# Fitting a nanobody to a mixed surface on a RelE/ParE family toxin

A surface that mixes hydrocarbon with charge asks two things of a binder: it must cover the nonpolar side chains, and it must leave the neighbouring carboxylates either solvated or paired. The site studied here, on a type II toxin-antitoxin RelE/ParE family toxin from Candidatus Nomurabacteria, posed this problem across an N-terminal strand and the adjacent helices. The binder was a 121-residue nanobody. All structures and changes in binding came from computation, with none measured experimentally.

Target sequence: MNKVEFARDEVYNFLLSFDDETVAKILGDLELLSELGHLLRPPKSKIIRKDLYELRVMGKLSIRIFYAFYKNKIFILHAFVKKTQKTPKKELEKVINILKYLR

Starting nanobody: EVQLVESGGGLVKPGGSLRLSCAASGFLFNIYNMAWFRQAPGKEREFVSAISWSGSTDYVDSVKGRFTISRDNAKNSLYLQMNSLRAEDTAVYYCAALRSSRDTESSVAYWGQGTLVTVSS

Predicted starting complex, target first:
């Protein structure tokens, strides 16, 4: 299994803020990501740019979780609820800034 | 398969100490908030202590200053150091993995089988 860490407590707290069914899906998909790492495939995982990936949690809510591989770990950088087809520019800008800080 | 296996229970005199351990397997331990619950004979199971994925702790008032929860993510293990034990601490102690930030039974994803702690003169 690949070790999963959260870049900030705010991201973890956000992901646990949903109802129990949604949180169960989020935790289950993070466990799948930990198990598969780079082997996790579309549509569950999407490459956003070099060294930046998006985990797609489907259900009652569409939740997107940005992650990166760094120092043999998977870092969960940012998350949001997707309400449109396109990822909002603000969410992408937030995660790009977080990724720069991690490097 | 998910497993939570408690150990370290036993018989101890009032004022004594015990250290409980919980070995976890079959799930991604480090992303779960973890907790201890206990059930005394004839009573409902009650919250004792929790530790978040990042190490933040919480305790029921009756054990504050006496019990210390800790975790070792490298060993997939949860611990409860119990000092200054009292007869009222006699219970079966359960390891739990939580699926929410709330420290209630309804937020438990996985339960252990329990370990008995008996405090008697």
């Amino acid at each position: 299994m690949n070790k999963v860490e959260f870049a900030r407590d705010e991201v973890y707290n956000f992901l646990l803020s949903f109802d129990d069914e949604t949180v169960a899906k989020i935790l289950g998909d993070l466990e799948l990501l930990s198990e598969l790492g780079h082997l996790l495939r579309p549509p569950k995982s999407k490459i956003i740019r070099k060294d930046l990936y998006e985990l797609r949690v489907m259900g009652k809510l569409s939740i997107r979780i940005f992650y990166a591989f760094y120092k043999n770990k998977i870092f969960i950088l940012h998350a949001f609820v997707k309400k449109t087809q396109k990822t909002p520019k603000k969410e992408l800008e937030k995660v790009i800034n977080i990724l720069k800080y991690l490097r | 398969e998910v497993q939570l296996v408690e150990s370290g229970g036993g018989l101890v005199k009032p004022g004594g100490s015990l250290r409980l351990s919980c070995a976890a397997s079959g799930f991604l331990f480090n992303i779960y908030n973890m907790a201890w619950f206990r059930q005394a004979p004839g009573k409902e199971r009650e919250f004792v202590s929790a530790i978040s994925w990042s190490g933040s702790t919480d305790y029921v008032d009756s054990v504050k200053g006496r019990f210390t929860i800790s975790r070792d993510n490298a060993k997939n293990s949860l611990y409860l150091q119990m000092n200054s034990l009292r007869a009222e601490d006699t219970a079966v102690y359960y390891c739990a993995a939580l699926r929410s930030s709330r420290d209630t039974e309804s937020s438990v994803a996985y339960w252990g089988q329990g370990t008995l702690v008996t405090v008697s003169s």

Residues were numbered sequentially along each chain, without an antibody numbering scheme. Of the binder's three antigen-binding loops, CDR1 initially made the broadest contact, placing L28, N30, I31, Y32 and N33 across the target's strand and helices. In CDR2, W53 and S54 lay beside target D9, while R99 in CDR3 reached target D20. Each candidate was made from the current lead, at first the starting nanobody, and compared with it.

## The three loops across the strand and helices

Candidate 1 carried S106K in CDR3, and predicted binding was essentially unchanged. Both serine and lysine only grazed target D20, so the added positive charge apparently found no useful pairing with that carboxylate. The substitution was not kept.

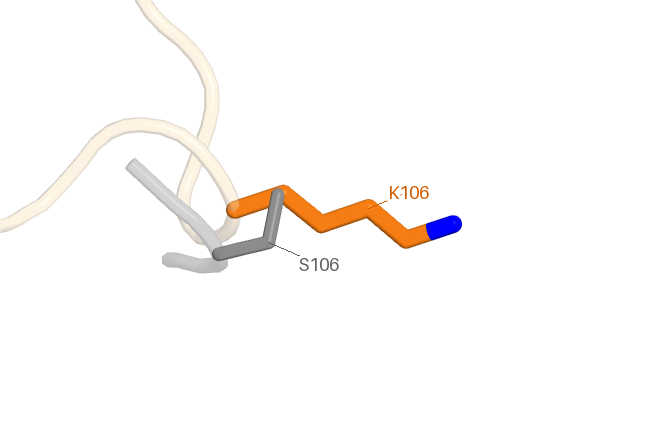
Binder S106K, with no target residue near enough to draw; close-ups show the old side chain in gray, the new in orange and target residues in blue. In every panel, a dashed line is a polar contact in that particular model; the text goes by what most predictions agree on, which may be fewer bonds.

Candidate 2 combined L28N in CDR1 with R99Y in CDR3, and the modelled interaction got weaker. The leucine had rested against target V4, E31 and S34, and the arginine against D20. A polar amide may have been a poor replacement for leucine beside valine, but the candidate could not be placed reliably, and either substitution could have been responsible.

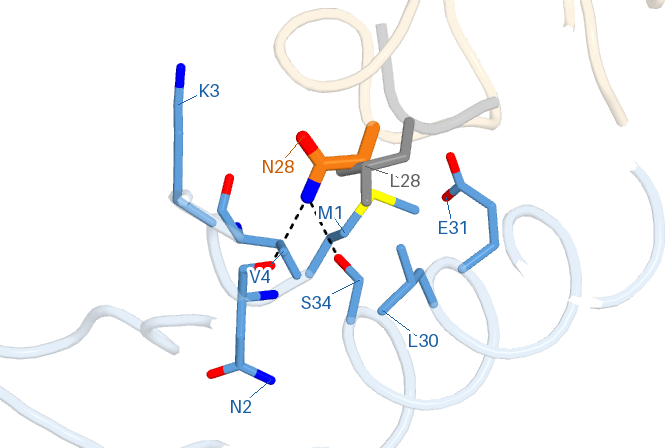
Binder L28N among target residues including V4, L30, E31 and S34.

With Y32D in CDR1 and W53L in CDR2, predicted binding was greatly reduced. The tyrosine had covered target L27 and hydrogen-bonded to E31, while the tryptophan had lain against target F6, D9 and Y12. No dependable pose emerged. Plausibly, aspartate was repelled by the glutamate, and leucine covered less of the aromatic patch.

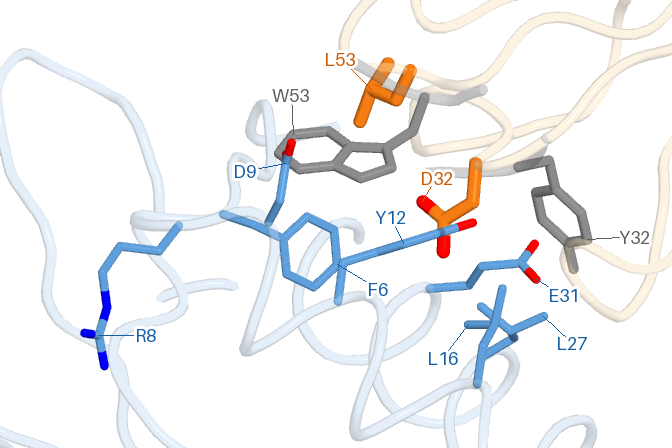
Binder Y32D and W53L, laid onto the earlier pose, near target F6, D9, Y12, L27 and E31.

The pairing of I31V in CDR1 and S100V in CDR3 was computed to be unfavorable. Binder I31 had occupied a hydrophobic cluster of target V4, F6, L27 and L30, whereas S100 had merely brushed target L16. Valine, one carbon smaller than isoleucine, may have underfilled the cluster, although the new geometry was too uncertain to show this.

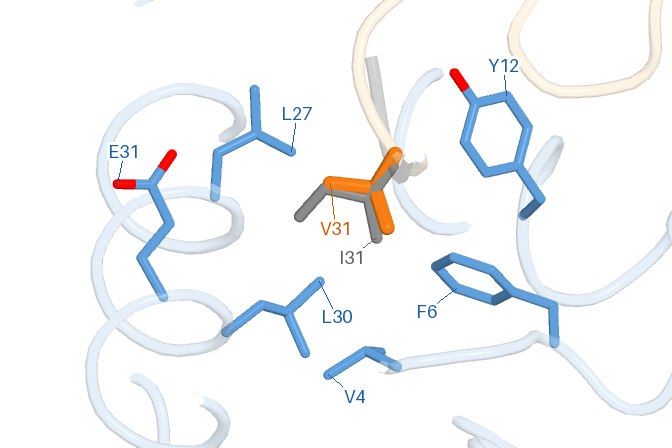
Binder I31V surrounded by target V4, F6, Y12, L27, L30 and E31.

Candidate 5 introduced F27D in CDR1 and S54G in CDR2, making the modelled interaction much weaker. Glycine removed the hydroxyl of a serine that had hydrogen-bonded to target D9, and aspartate put a negative charge where phenylalanine had skimmed target E31. Either could have been costly, and no trustworthy structure was available to distinguish them.

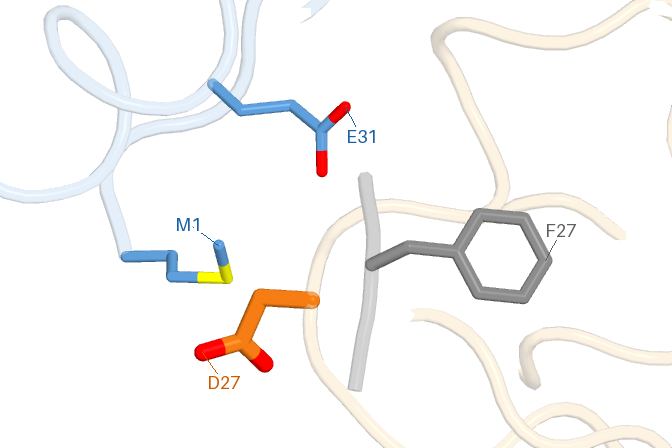
Binder F27D, superimposed on the earlier pose, beside target M1 and E31.

N33L in CDR1, together with S100R in CDR3, reduced predicted binding. The asparagine had leaned on target Y12 and hydrogen-bonded to it through both backbone and side chain. Leucine could not supply the side-chain bond, a possible cause of the loss. The pose was unresolved, leaving the arginine's role unknown, and the starting nanobody remained the current lead.

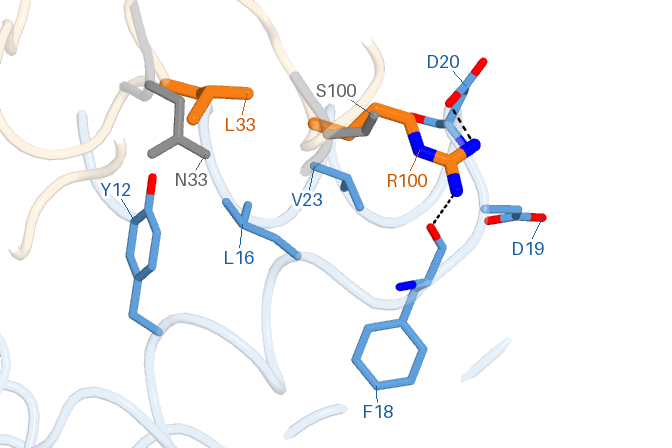
Binder N33L and S100R with target residues including Y12, L16 and D20.

## The strand edge and the aromatic patch

Candidate 7 carried only N30S in CDR1, and predicted binding improved. The asparagine had hydrogen-bonded to the backbone of target V4, which serine hardly reached. Binder W53 also stopped packing against target D9, although it was hydrogen-bonded to that residue in the new model. These contacts did not explain the gain. The candidate became the current lead.

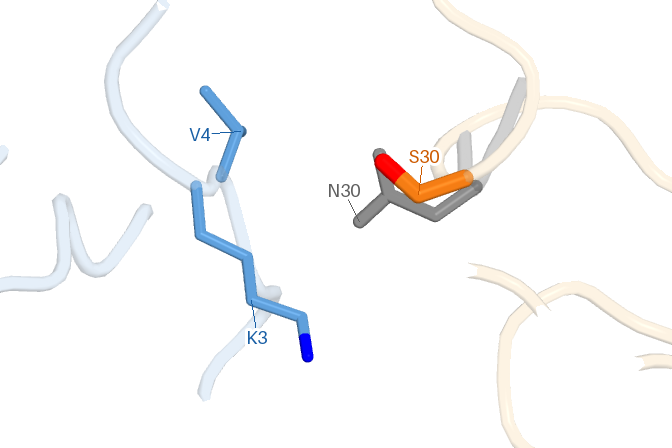
Binder N30S next to target K3 and V4.

Adding I31F and W53F was computed to be strongly unfavorable, and the complex had no reliable arrangement. A rigid phenyl ring may have been too bulky for the space isoleucine had filled between the target's strand and helix. At binder position 53, phenylalanine lacked the indole NH with which tryptophan could bond to target D9.

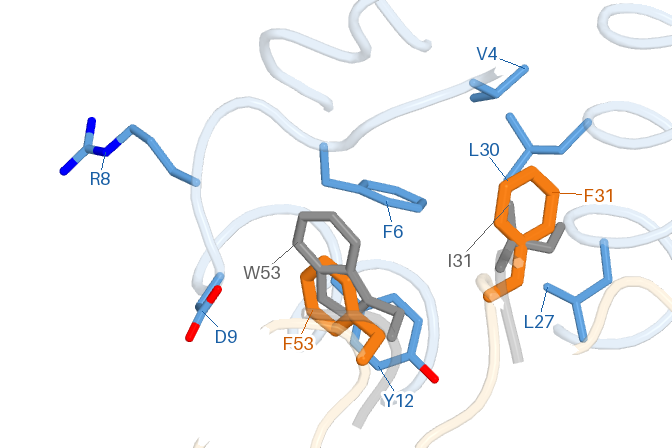
Binder I31F and W53F near target V4, F6, D9, Y12, L27 and L30.

The next candidate, Y32M with W53G, weakened the modelled interaction. Methionine met target L16 in place of tyrosine's partners, L27 and E31, while glycine kept none of tryptophan's contacts. The binder shifted, and its L98 and S101 gained backbone hydrogen bonds to target Y12 and N13. These apparently did not offset the losses, which included bonds from binder L28, I31 and S54 to target E31, Y12 and D9, respectively.

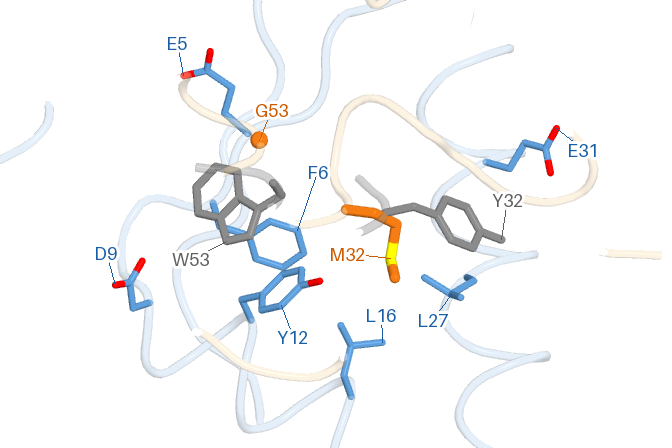
Binder Y32M and W53G with target F6, D9, Y12, L16, L27 and E31.

Candidate 10 joined W53K to R99L, and the modelled interaction got stronger. Lysine preserved contact with target F6 and Y12 and formed a salt bridge with D9, consistent with its hydrocarbon stem and charged tip. Leucine extended arginine's contact with target D20 to the nonpolar V23 and A24. Both were plausible contributors, and both passed into the current lead alongside S30.

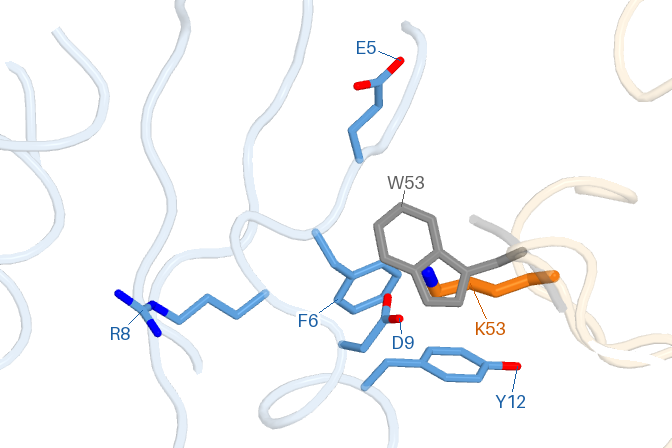
Binder W53K beside target E5, F6, R8, D9 and Y12.

When I31F and K53F were introduced on this background, predicted binding was sharply reduced. Phenylalanine could not retain lysine's salt bridge to target D9, and the ring at binder position 31 may again have crowded the hydrophobic cluster. Without a credible pose, the two effects could not be examined.

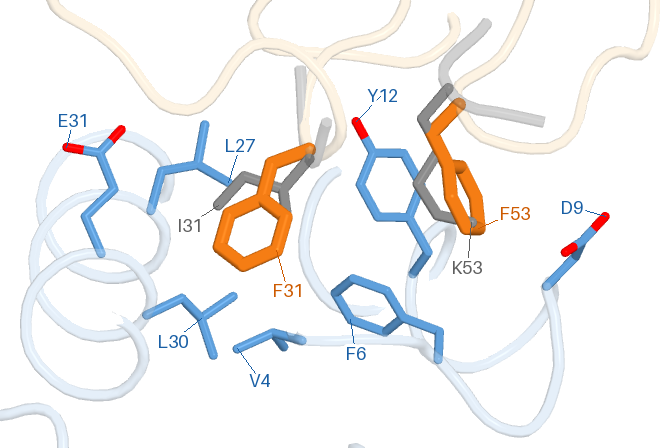
Binder I31F and K53F among target V4, F6, D9, Y12, L27 and L30.

I31Y alone was computed to be highly unfavorable. Isoleucine had fitted against target V4, F6, L27 and L30, but the tyrosine variant could not be positioned with confidence. This candidate isolated the sensitivity of binder position 31. Taken with the valine and phenylalanine candidates, it suggested a pocket with narrow tolerance for size and shape.

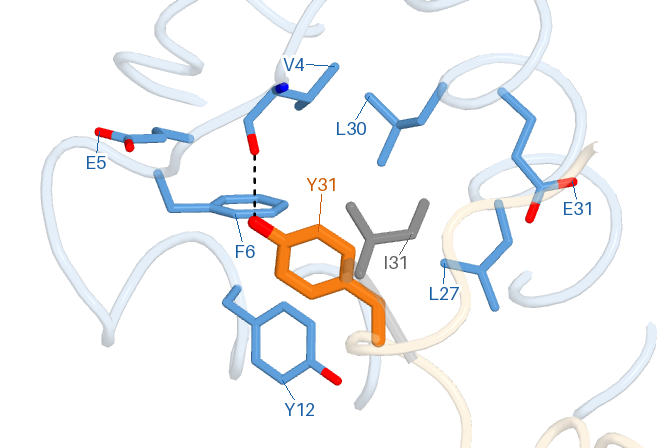
Binder I31Y with target V4, F6, Y12, L27 and L30.

## The rim of the site and the flanking loop residues

Candidate 13 placed S30Y in CDR1 and S101Y in CDR3, which improved predicted binding. Where serine had scarcely met the strand, binder Y30 lay along target K3 and V4 and hydrogen-bonded to the V4 backbone. Binder L28 and I31 gave up their packing with that valine, and N33 lost its backbone bond to target Y12. Position 101 had no stable partner before or after. The contacts therefore pointed toward Y30, without isolating it, and both tyrosines were carried forward.

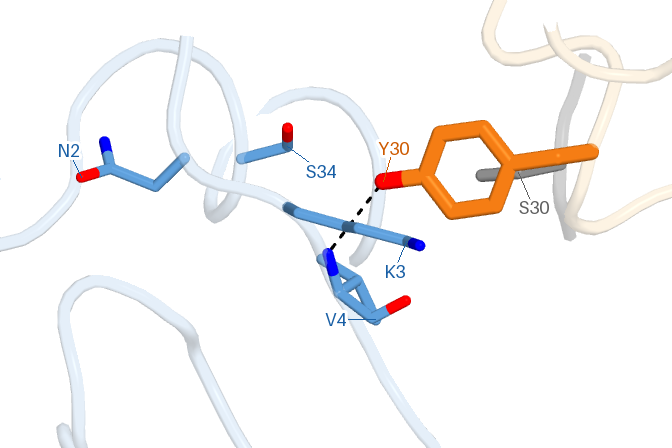
Binder S30Y alongside target N2, K3, V4 and S34.

D58K in CDR2 and D103V in CDR3 were together computed to be favorable. Neither position made lasting contact with the target in either form. Elsewhere, however, binder Y101 gained a hydrogen bond to target N13 and contact with L16, and binder R102 formed a salt bridge with target D20. Removing two carboxylates may have repositioned CDR3 or eased its approach to an acidic surface. This candidate became the current lead.

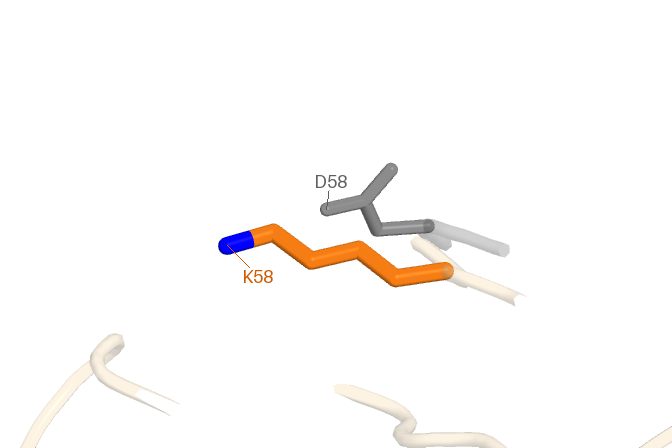
Binder D58K, with no target residue close enough to be shown.

With F27H in CDR1, the modelled interaction became far weaker. Phenylalanine had made only glancing contact with target E31, whereas histidine met target M1, S34 and E35 and hydrogen-bonded to S34. Binder E1 and Y110 also gained bonds to target E31, but that glutamate lost its bond to the binder's L28 backbone and its packing with Y32. The original arrangement around the glutamate may have been worth more than the added contacts.

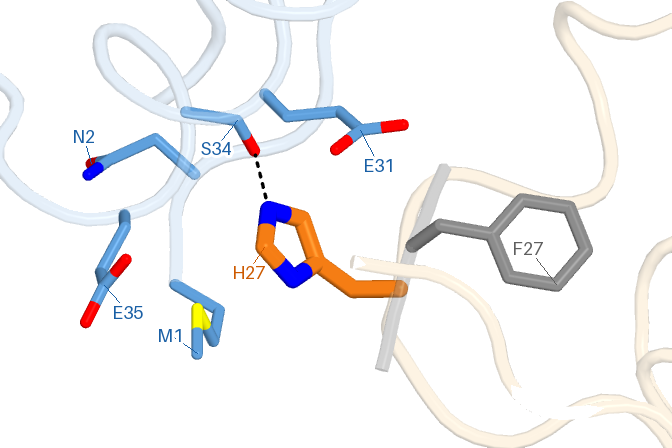
Binder F27H near target M1, N2, E31, S34 and E35, with the old binder laid onto the new pose.

Candidate 16 combined G26S in CDR1 with S106T in CDR3, and predicted binding was greatly reduced. Serine lost glycine's faint contact with target E31, while threonine stayed at the fringe of target D20. The backbone bond from binder L28 to target E31 disappeared again. Glycine may have permitted a loop conformation that supported this bond, though a cost from threonine could not be excluded.

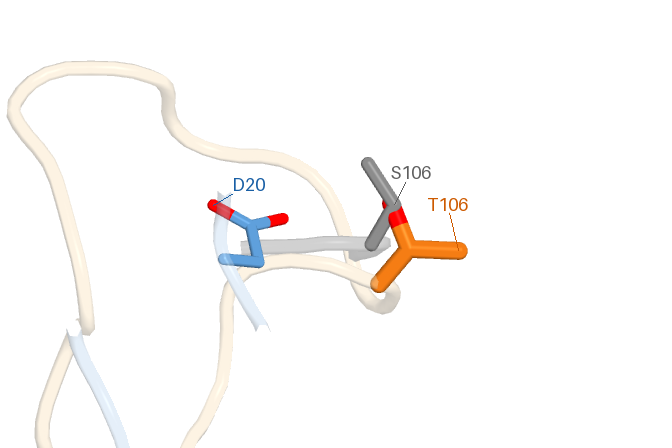
Binder S106T beside target D20.

Two reversions, K53W and Y101S, made the modelled interaction much weaker. Tryptophan contacted target F6 and Y12 just as lysine did in the current lead, where the salt bridge to D9 was no longer seen. Serine lost tyrosine's hydrogen bond to target N13 and most of its contact with L16, while binder I31 regained contact with target L27. The loss in CDR3 offered the more visible explanation, but the reversions were not tested separately.

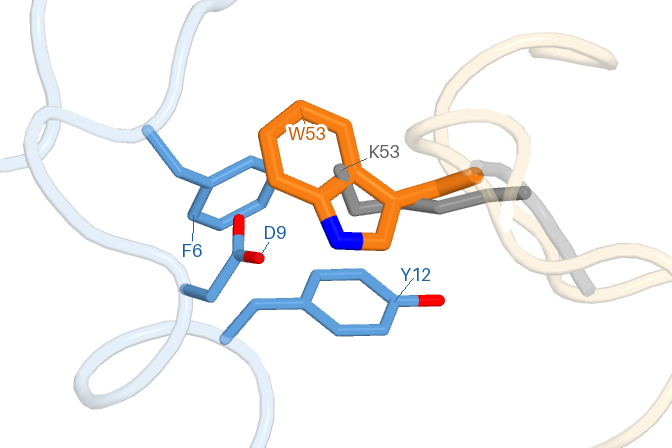
Binder K53W against target F6, D9 and Y12.

Y30R with K53F was computed to be strongly unfavorable. The tyrosine had rested on target K3 and bonded to the V4 backbone, so arginine may have met repulsion from that lysine. Phenylalanine removed a positive charge from beside the target's F6 and Y12, near acidic D9. The pose was too uncertain to confirm either explanation, and neither substitution was kept.

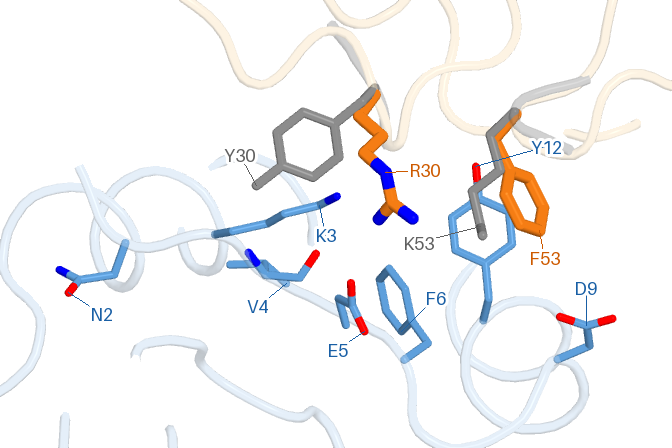
Binder Y30R and K53F, laid onto the earlier pose, with target K3, V4, F6, D9 and Y12.

## The interface as a whole

The best design was candidate 14, which differed from the start by N30Y, W53K, D58K, R99L, S101Y and D103V. Its predicted binding was greatly improved over the starting nanobody, and its interface was modelled with confidence.

Final nanobody: EVQLVESGGGLVKPGGSLRLSCAASGFLFYIYNMAWFRQAPGKEREFVSAISKSGSTKYVDSVKGRFTISRDNAKNSLYLQMNSLRAEDTAVYYCAALLSYRVTESSVAYWGQGTLVTVSS

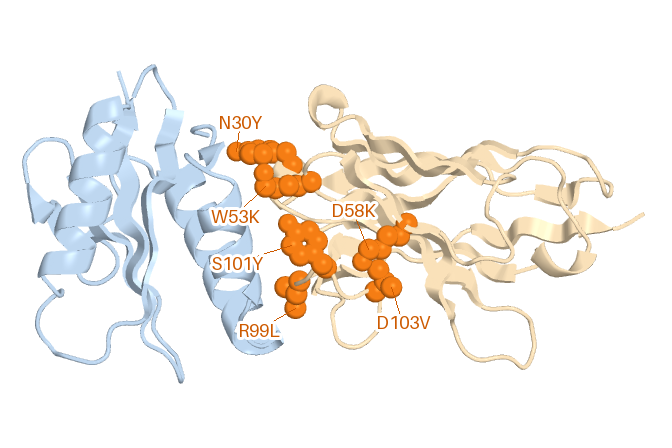
The final complex, with the target in pale blue, the binder in pale orange and side chains that differ from the start as orange spheres.

The predictions favored a CDR1 built around isoleucine at position 31, lying against target F6 and L30 with a backbone bond to Y12. Around it they favored a nonpolar L28 with its backbone bonded to target E31, a Y32 that both covered target L27 and bonded to E31, and a tyrosine at position 30 along the strand edge. In CDR2, the preferred designs held lysine at position 53, offering hydrocarbon to target F6 and Y12 and positive charge near D9. In CDR3, they placed a nonpolar L99 against target V23 and A24, an aromatic hydrogen-bonding Y101 at target N13 and L16, and R102 and S107 as polar partners for target D20. Replacing the aspartates at binder positions 58 and 103 was favored as a pair, despite their lack of direct contacts.

The predictions argued most directly against tyrosine at binder position 31 and histidine at 27. Paired substitutions gave less specific warnings against valine or phenylalanine at 31, acidic side chains near target E31, leucine, glycine or phenylalanine at 53, and removal of the tyrosines at 30, 32 or 101. Predicted binding also fell whenever a model lost the bond from the binder's L28 backbone to target E31, even when new contacts formed elsewhere.